# Antibody variants against 8-oxo-dGTP diphosphatase

Our target is bacterial 8-oxo-dGTP diphosphatase: MIAVTAAVILHDGKVLIAQRALDKKLAGKWEFPGGKIEPGETPEACLIREIQEELGVIIEVERFFTETEYHYDTESIKLLAYIARWIDGDFQLAAHSQIQWVTPSELVGYDFAPADVPIVKKLFLTPFPISIKKPSNH

We start from this antibody Fv: VH: EVTLKESGPALVKPTQTLTLTCTFSGFTLNSDVIGVGWIRQPPGKALEWLANINHNDKKYYNPSLKNRLTISKDTSKNQVVLTMTNMDPVDTATYYCARVPRRALDVWGQGTMVTVSS VL: DIQMTQSPSSLSASVGDRVTITCLASEDIIFLLAWYQQKPGKAPKLLIYAADNLQSGVPSRFSGSGSGTDYTLTISSLQPEDFATYYCQQYNSRESTFGGGTKVEIK

Folding the sequences together gives this model.
């Protein structure tokens, strides 16, 4: 089972979602950005690294949000989702075709990768998560 | 306590316009993804969704009825109003309003019966 | 339009029976499916939201399951008070569609 991270990046009552590039598996599907945990790496450190690589920004990981398992035909993943906030940098997309800032109610209008649907469900059903630190005004 | 109550005429003649008011308490339409919806049920038949209005004034209508329906809100009065034009005897039904949070229609009014006949 | 095909339209069962009711959506509704119970002369009552979440105050013998297009309401041990008509509903913020209903009669 492969351990993968996902960042629920909050800003101004919205959450960041990213569309997978056309040359990737699940092309055109939406996801919460993140990536595979490297040997010896914490999930939080993985998220900070992956977000800088993929989106060019610096985030602070605040807390664990949820975990889920998804079973593809040839592999299974454990997806670890964390609440995070954008603290510095401007978005520069290296791995995704586009990004969107959306409210929880808007999430269900996007075609998400299957592994991310449980994160969408939790955001849709629960009070919008808030940062326990002062929000960024980017 | 969350409550909703439908009000309007019990009898409408064919071709007239029906106006129904939903008055609610225990929540507001200006603070979250909460909305109000209208549903009807002809006697002995299934539920039929009519329209929703959300806190951000987005409005959604049943596609088969959208040219006959108008939904609006008055947040100062905690009211949502449904207008349905060109009423016909087949529109005879109990009309409900309900709260529409992210969790479906979680609180319903008691309903009001509207009869359309000459 | 998303259409909901609910089955069966009616059923009869004995107290203690396990009852299942199904809804098929014409397209993927992810998890945006609710179940309602309606007794004669009363407004509907929410039982299940988001496919499998039990509404507060609803007995644990009621459960929901499913994803994508196929959804099921289960009553694990039917009780006399469960005589009612049951409706499914897909419920996005744009459009909503109810199933045709299932009337449950106690033998």
């Amino acid at each position: 089972m492969i351990a993968v991270t996902a960042a629920v990046i909050l800003h101004d009552g919205k959450v960041l979602i990213a569309q997978r590039a056309l040359d990737k598996k699940l092309a055109g599907k939406w996801e919460f950005p993140g990536g595979k945990i490297e040997p010896g790496e914490t999930p939080e450190a993985c998220l900070i690294r992956e977000i800088q690589e993929e989106l060019g920004v610096i985030i602070e990981v605040e807390r664990f949000f949820t975990e889920t398992e998804y079973h593809y035909d040839t592999e299974s993943i454990k997806l670890l989702a964390y609440i995070a906030r954008w603290i510095d940098g401007d978005f520069q997309l290296a791995a995704h075709s586009q990004i969107q800032w959306v409210t929880p109610s808007e999430l269900v209008g996007y075609d998400f990768a299957p592994a991310d649907v449980p994160i969408v469900k939790k955001l849709f059903l629960t009070p919008f998560p808030i940062s326990i630190k002062k929000p960024s005004n980017h | 306590e969350v409550t909703l109550k439908e009000s309007g005429p019990a009898l409408v003649k064919p071709t007239q316009t029906l106006t129904l008011t939903c008055t609610f308490s225990g929540f507001t339409l200006n603070s979250d993804v909460i909305g109000v919806g209208w549903i009807r049920q002809p006697p002995g038949k299934a539920l039929e969704w009519l329209a929703n209005i959300n806190h951000n004034d987005k409005k959604y209508y049943n596609p088969s009825l959208k040219n006959r329906l108008t939904i609006s809100k008055d947040t100062s009065k905690n009211q949502v109003v449904l207008t349905m034009t060109n009423m016909d005897p087949v529109d005879t039904a109990t009309y409900y309003c309900a709260r529409v949070p992210r969790r479906a229609l979680d609180v319903w009014g008691q309903g009001t019966m509207v009869t359309v006949s000459s | 339009d998303i259409q909901m095909t609910q089955s069966p339209s009616s059923l009869s069962a004995s107290v203690g029976d396990r009852v299942t009711i199904t809804c098929l959506a014409s397209e993927d509704i992810i998890f945006l499916l609710a179940w309602y119970q309606q007794k004669p002369g009363k407004a509907p009552k929410l039982l299940i939201y988001a496919a499998d979440n039990l509404q507060s105050g609803v007995p644990s013998r009621f459960s929901g399951s499913g994803s994508g297009t196929d959804y099921t309401l289960t009553i694990s041990s039917l009780q006399p008070e469960d005589f009612a008509t049951y409706y499914c509903q897909q419920y996005n913020s744009r459009e909503s569609t109810f199933g045709g209903g299932t009337k449950v009669e106690i033998k």

All structures and effects here are computed predictions, and real binding may differ.

## The heavy loops and their light chain neighbors

Our first candidate carries heavy P101Y, numbering each chain sequentially. The proline sits in CDR-H3 and has no lasting contact with the target. Predicted binding is improved, and this becomes our baseline, the design we build on and compare against. The tyrosine makes no lasting contact either, so contacts don't explain the gain.

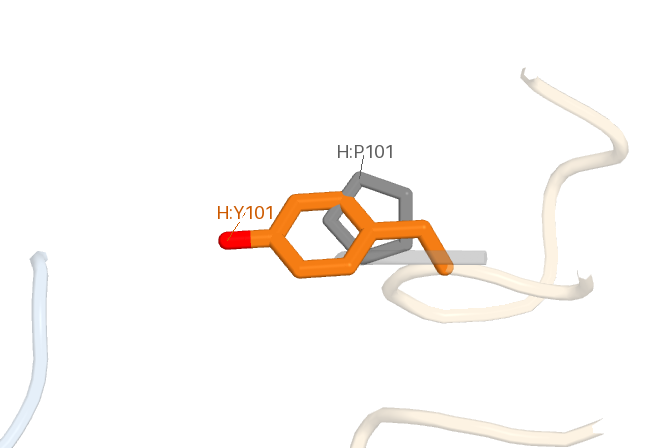
Heavy P101Y, with the old side chain gray and the new one orange; target residues, blue in close-ups, are too distant to appear here. Throughout, dashed lines are the polar contacts of just the one model drawn; a bond that most other predictions lack is treated as absent in the text.

Now take heavy V33Q, heavy R103Y and light L32P together. Heavy V33 grazes target S105, while heavy R103 and light L32 both rest against target V108 and F124. The candidate scores far below the baseline. The glutamine and tyrosine hydrogen-bond to the target backbone at F124 and S105, respectively, and the tyrosine keeps the arginine's packing. But the proline loses the leucine's contacts, which may outweigh those new bonds.

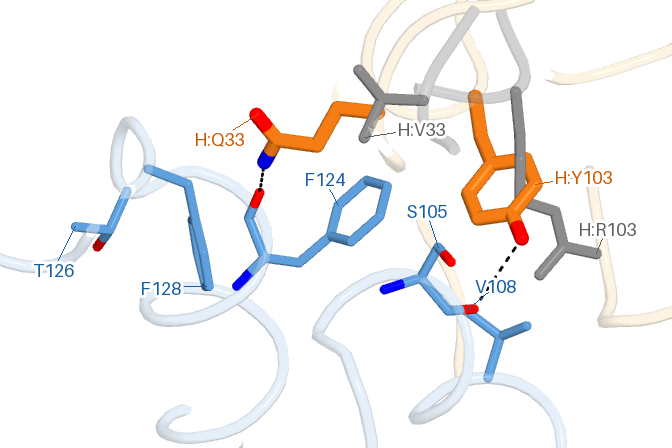
Heavy R103Y and V33Q, with target S105, V108, F124, T126 and F128.

Next come heavy V100T, heavy L105F and light N92Y. Neither CDR-H3 residue steadily touches the target, and the CDR-L3 asparagine only brushes target V108. The predicted effect is positive, and all three mutations join the baseline. Their contacts stay as they were, leaving the gain unexplained and the credit unassigned.

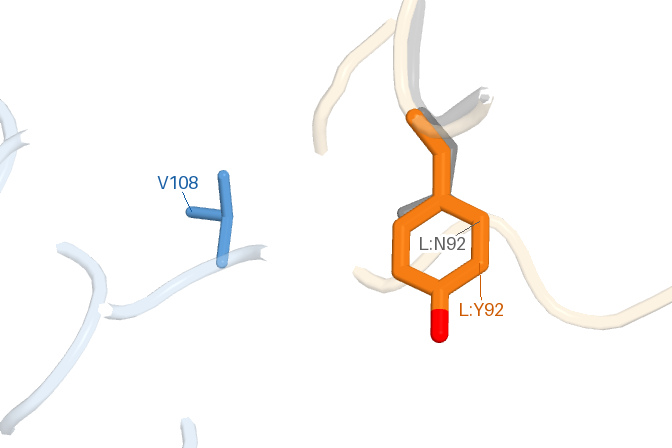
Light N92Y beside target V108.

## Light CDR1 and CDR2

What about light I30T with light F31G? The isoleucine leans on target V108, and the phenylalanine lies across target V117, V120, K121 and F124. This is a far poorer predicted binder, and it cannot be placed reliably on the target. Removing the ring and making its neighbor polar probably strips too much hydrophobic cover from these helical residues.

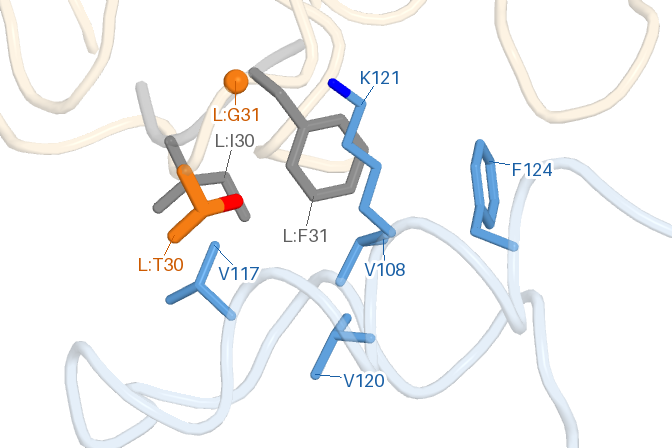
Light F31G and I30T, with target V108, V117, V120, K121 and F124.

Light A50G removes just a methyl group in CDR-L2. The alanine touches target L125, and its backbone hydrogen-bonds to target K121. Predicted binding is sharply reduced. Glycine keeps the hydrogen bond but loses the packing, although light F31 now reaches target L125. The methyl likely fills a useful space, and glycine may also loosen the loop.

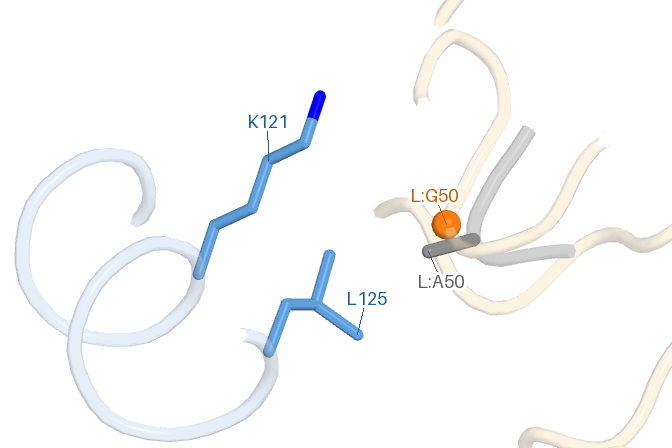
Light A50G, with target K121 and L125.

## Around target S105 and F124

Over on the heavy chain, we pair D32E with R103T. The CDR-H1 aspartate hydrogen-bonds to target T103 and S105, and the arginine lies against target F124. The predicted effect is strongly negative. Glutamate retains only the bond to target S105, and threonine has no stable contact. Length may matter at both sites, with the acid too long and the threonine too short.

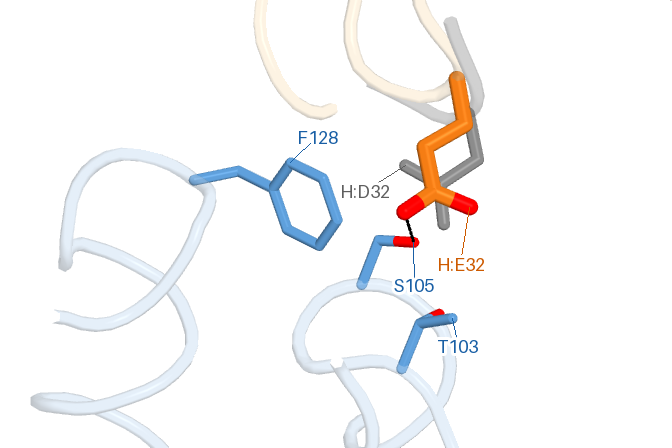
Heavy D32E, with target T103, S105 and F128.

Heavy R102H and R103V replace adjacent arginines, both touching target F124. Heavy R102 also meets target L125 and hydrogen-bonds to the backbone of target F124 and T126. This pair scores far below the baseline. Histidine keeps only the packing against target F124, and valine falls out of contact. The shorter side chains plausibly lack the reach needed here.

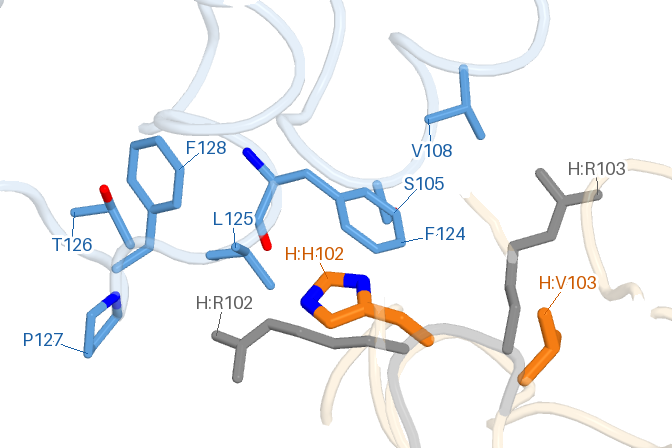
Heavy R102H and R103V, with target S105, V108 and F124 through F128.

Consider heavy D32N with light N53L and light Y92P. The aspartate bonds to target T103 and S105, light N53 skims target K121 and L125, and light Y92 skims target V108. We get a much poorer predicted binder. Leucine settles against target L125, but proline loses contact and the new asparagine merely grazes target S105. The lost hydrogen bonds may be responsible, or proline may distort CDR-L3.

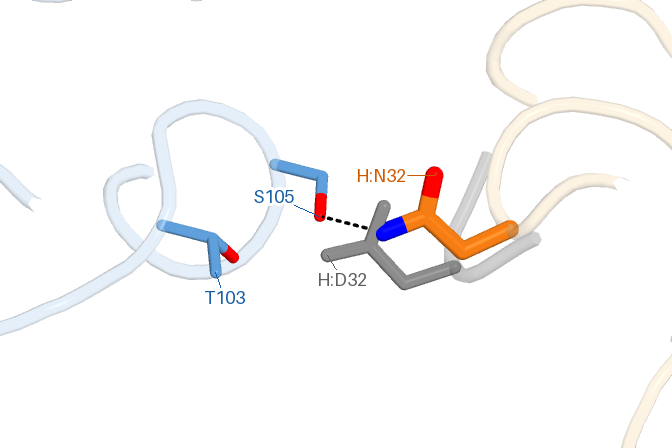
Heavy D32N, with target T103 and S105.

Here is a single mutation, light L32V, at a leucine that bridges target V108 and F124. Predicted binding is greatly reduced. Of those two, valine reaches only V108. Elsewhere, heavy D32 loses its bond to target S105, while heavy R102, light F31 and light Y91 pick up contacts. Being hydrophobic seems insufficient here: the bridge probably needs leucine's length and shape.

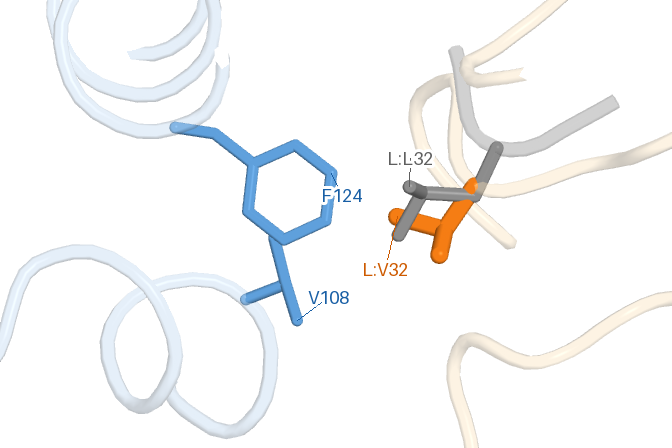
Light L32V, with target V108 and F124.

Now we combine heavy D32Q and R102S. The aspartate bonds to target T103 and S105, while the arginine holds target F124 through T126 by packing and backbone hydrogen bonds. The candidate scores far below the baseline. No reliable bound arrangement emerges, perhaps because two hydrogen-bonding anchors are disturbed at once.

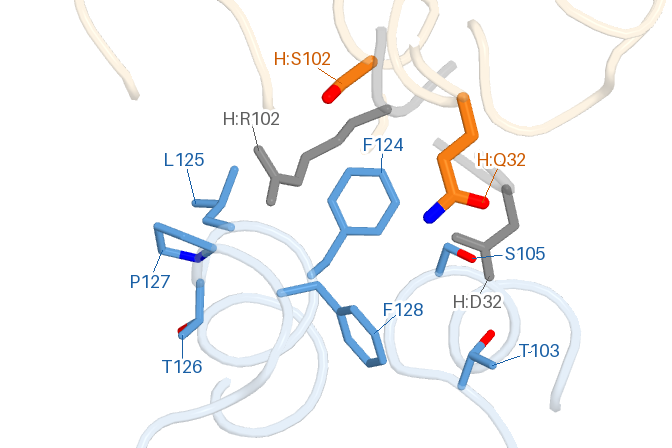
Heavy R102S and D32Q, with target T103, S105 and F124 through F128.

## The helical face and its flanking loops

Heavy D32F and light F31R change the aspartate bonded to target T103 and S105, and the ring covering target V117, V120, K121 and F124. Their predicted effect is strongly negative. The placement is too uncertain to give us contacts. Chemically, though, phenylalanine cannot make the aspartate's side-chain bonds, and arginine would bring positive charge to a greasy patch beside a lysine. Either could contribute.

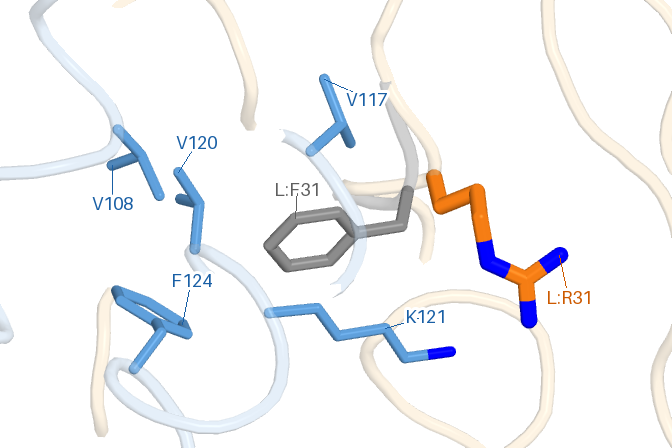
Light F31R laid onto the baseline's pose, with target V108, V117, V120, K121 and F124.

Next, heavy R102Q comes with heavy F105L, which restores the starting leucine. The arginine contacts target F124 and L125 and bonds to the target backbone at F124 and T126; the phenylalanine has no regular target partner. This is a better predicted binder, and it becomes the baseline. Glutamine keeps the packing and the bond to target F124, while leucine stays clear of the target. The arginine's charge and its bond to target T126 thus appear dispensable, but contacts don't tell us which mutation helps.

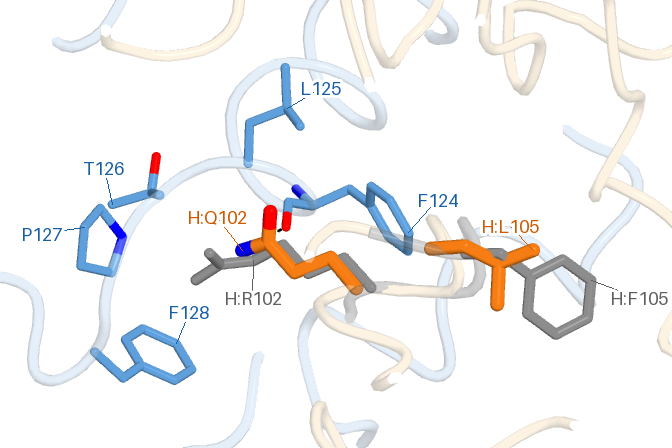
Heavy R102Q and F105L, with target F124 through F128.

We turn to heavy D32S and light I30Y. The aspartate still bonds to target T103 and S105, and the isoleucine rests on target V108. Predicted binding is much reduced, with no dependable placement of the antibody. Serine may be too short to span its partners, or tyrosine too bulky for the isoleucine's place.

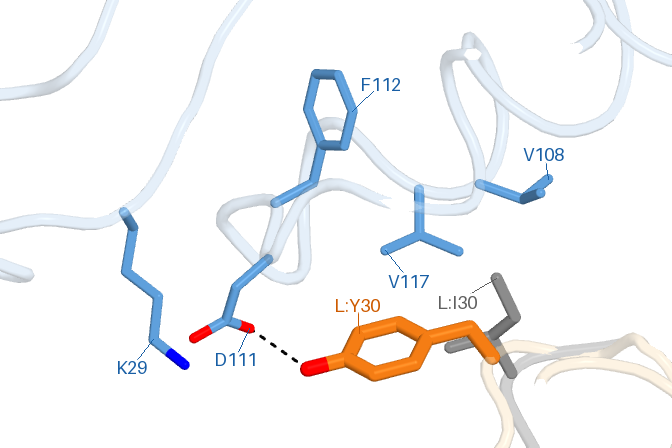
Light I30Y, with target K29, V108, D111, F112 and V117.

Take heavy D32N, heavy Q102M and light L32I. The aspartate bonds to target T103 and S105, the glutamine to the backbone of target F124 while touching F124 and L125, and the leucine spans target V108 and F124. This combination scores far below the baseline, and its binding geometry is uncertain. Methionine lacks glutamine's hydrogen-bond donor, asparagine removes a charge, and isoleucine branches earlier than leucine; any of these might matter.

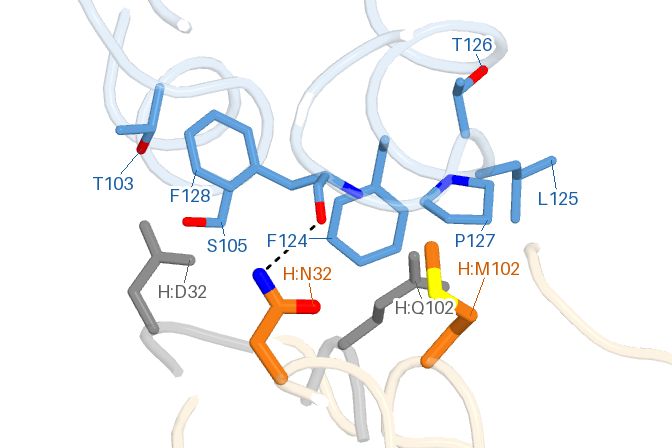
Heavy Q102M and D32N, with target T103, S105 and F124 through F128.

## The whole interface

Our best design carries heavy V100T, P101Y and R102Q with light N92Y, and is a far better predicted binder than the start: VH: EVTLKESGPALVKPTQTLTLTCTFSGFTLNSDVIGVGWIRQPPGKALEWLANINHNDKKYYNPSLKNRLTISKDTSKNQVVLTMTNMDPVDTATYYCARTYQRALDVWGQGTMVTVSS VL: DIQMTQSPSSLSASVGDRVTITCLASEDIIFLLAWYQQKPGKAPKLLIYAADNLQSGVPSRFSGSGSGTDYTLTISSLQPEDFATYYCQQYYSRESTFGGGTKVEIK

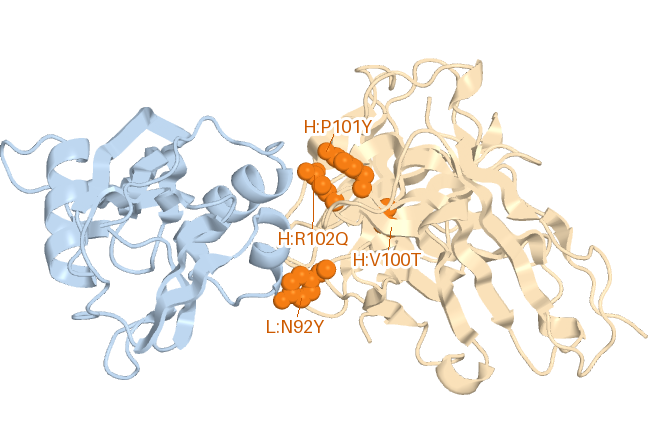
The final complex, with the target pale blue, the binder pale orange and side chains that differ from the start as orange spheres.

So what does this target want? The predictions favor hydrophobic cover over its helical residues: an aromatic ring at light 31, isoleucine at light 30, and a leucine at light 32 spanning target V108 and F124. Light A50 and Y49 meet target L125, and light D52 forms a salt bridge with target K121, though light Y49 and D52 are never varied.

On the heavy chain, the predictions favor aspartate at 32 for target T103 and S105, a long hydrogen-bond donor such as glutamine or arginine at 102, and arginine at 103 against target F124. These preferences, like those at light 30 and 31, rest on combined mutations. The clearest thing to avoid is trimming light L32 or A50, where losing a single carbon greatly reduces predicted binding.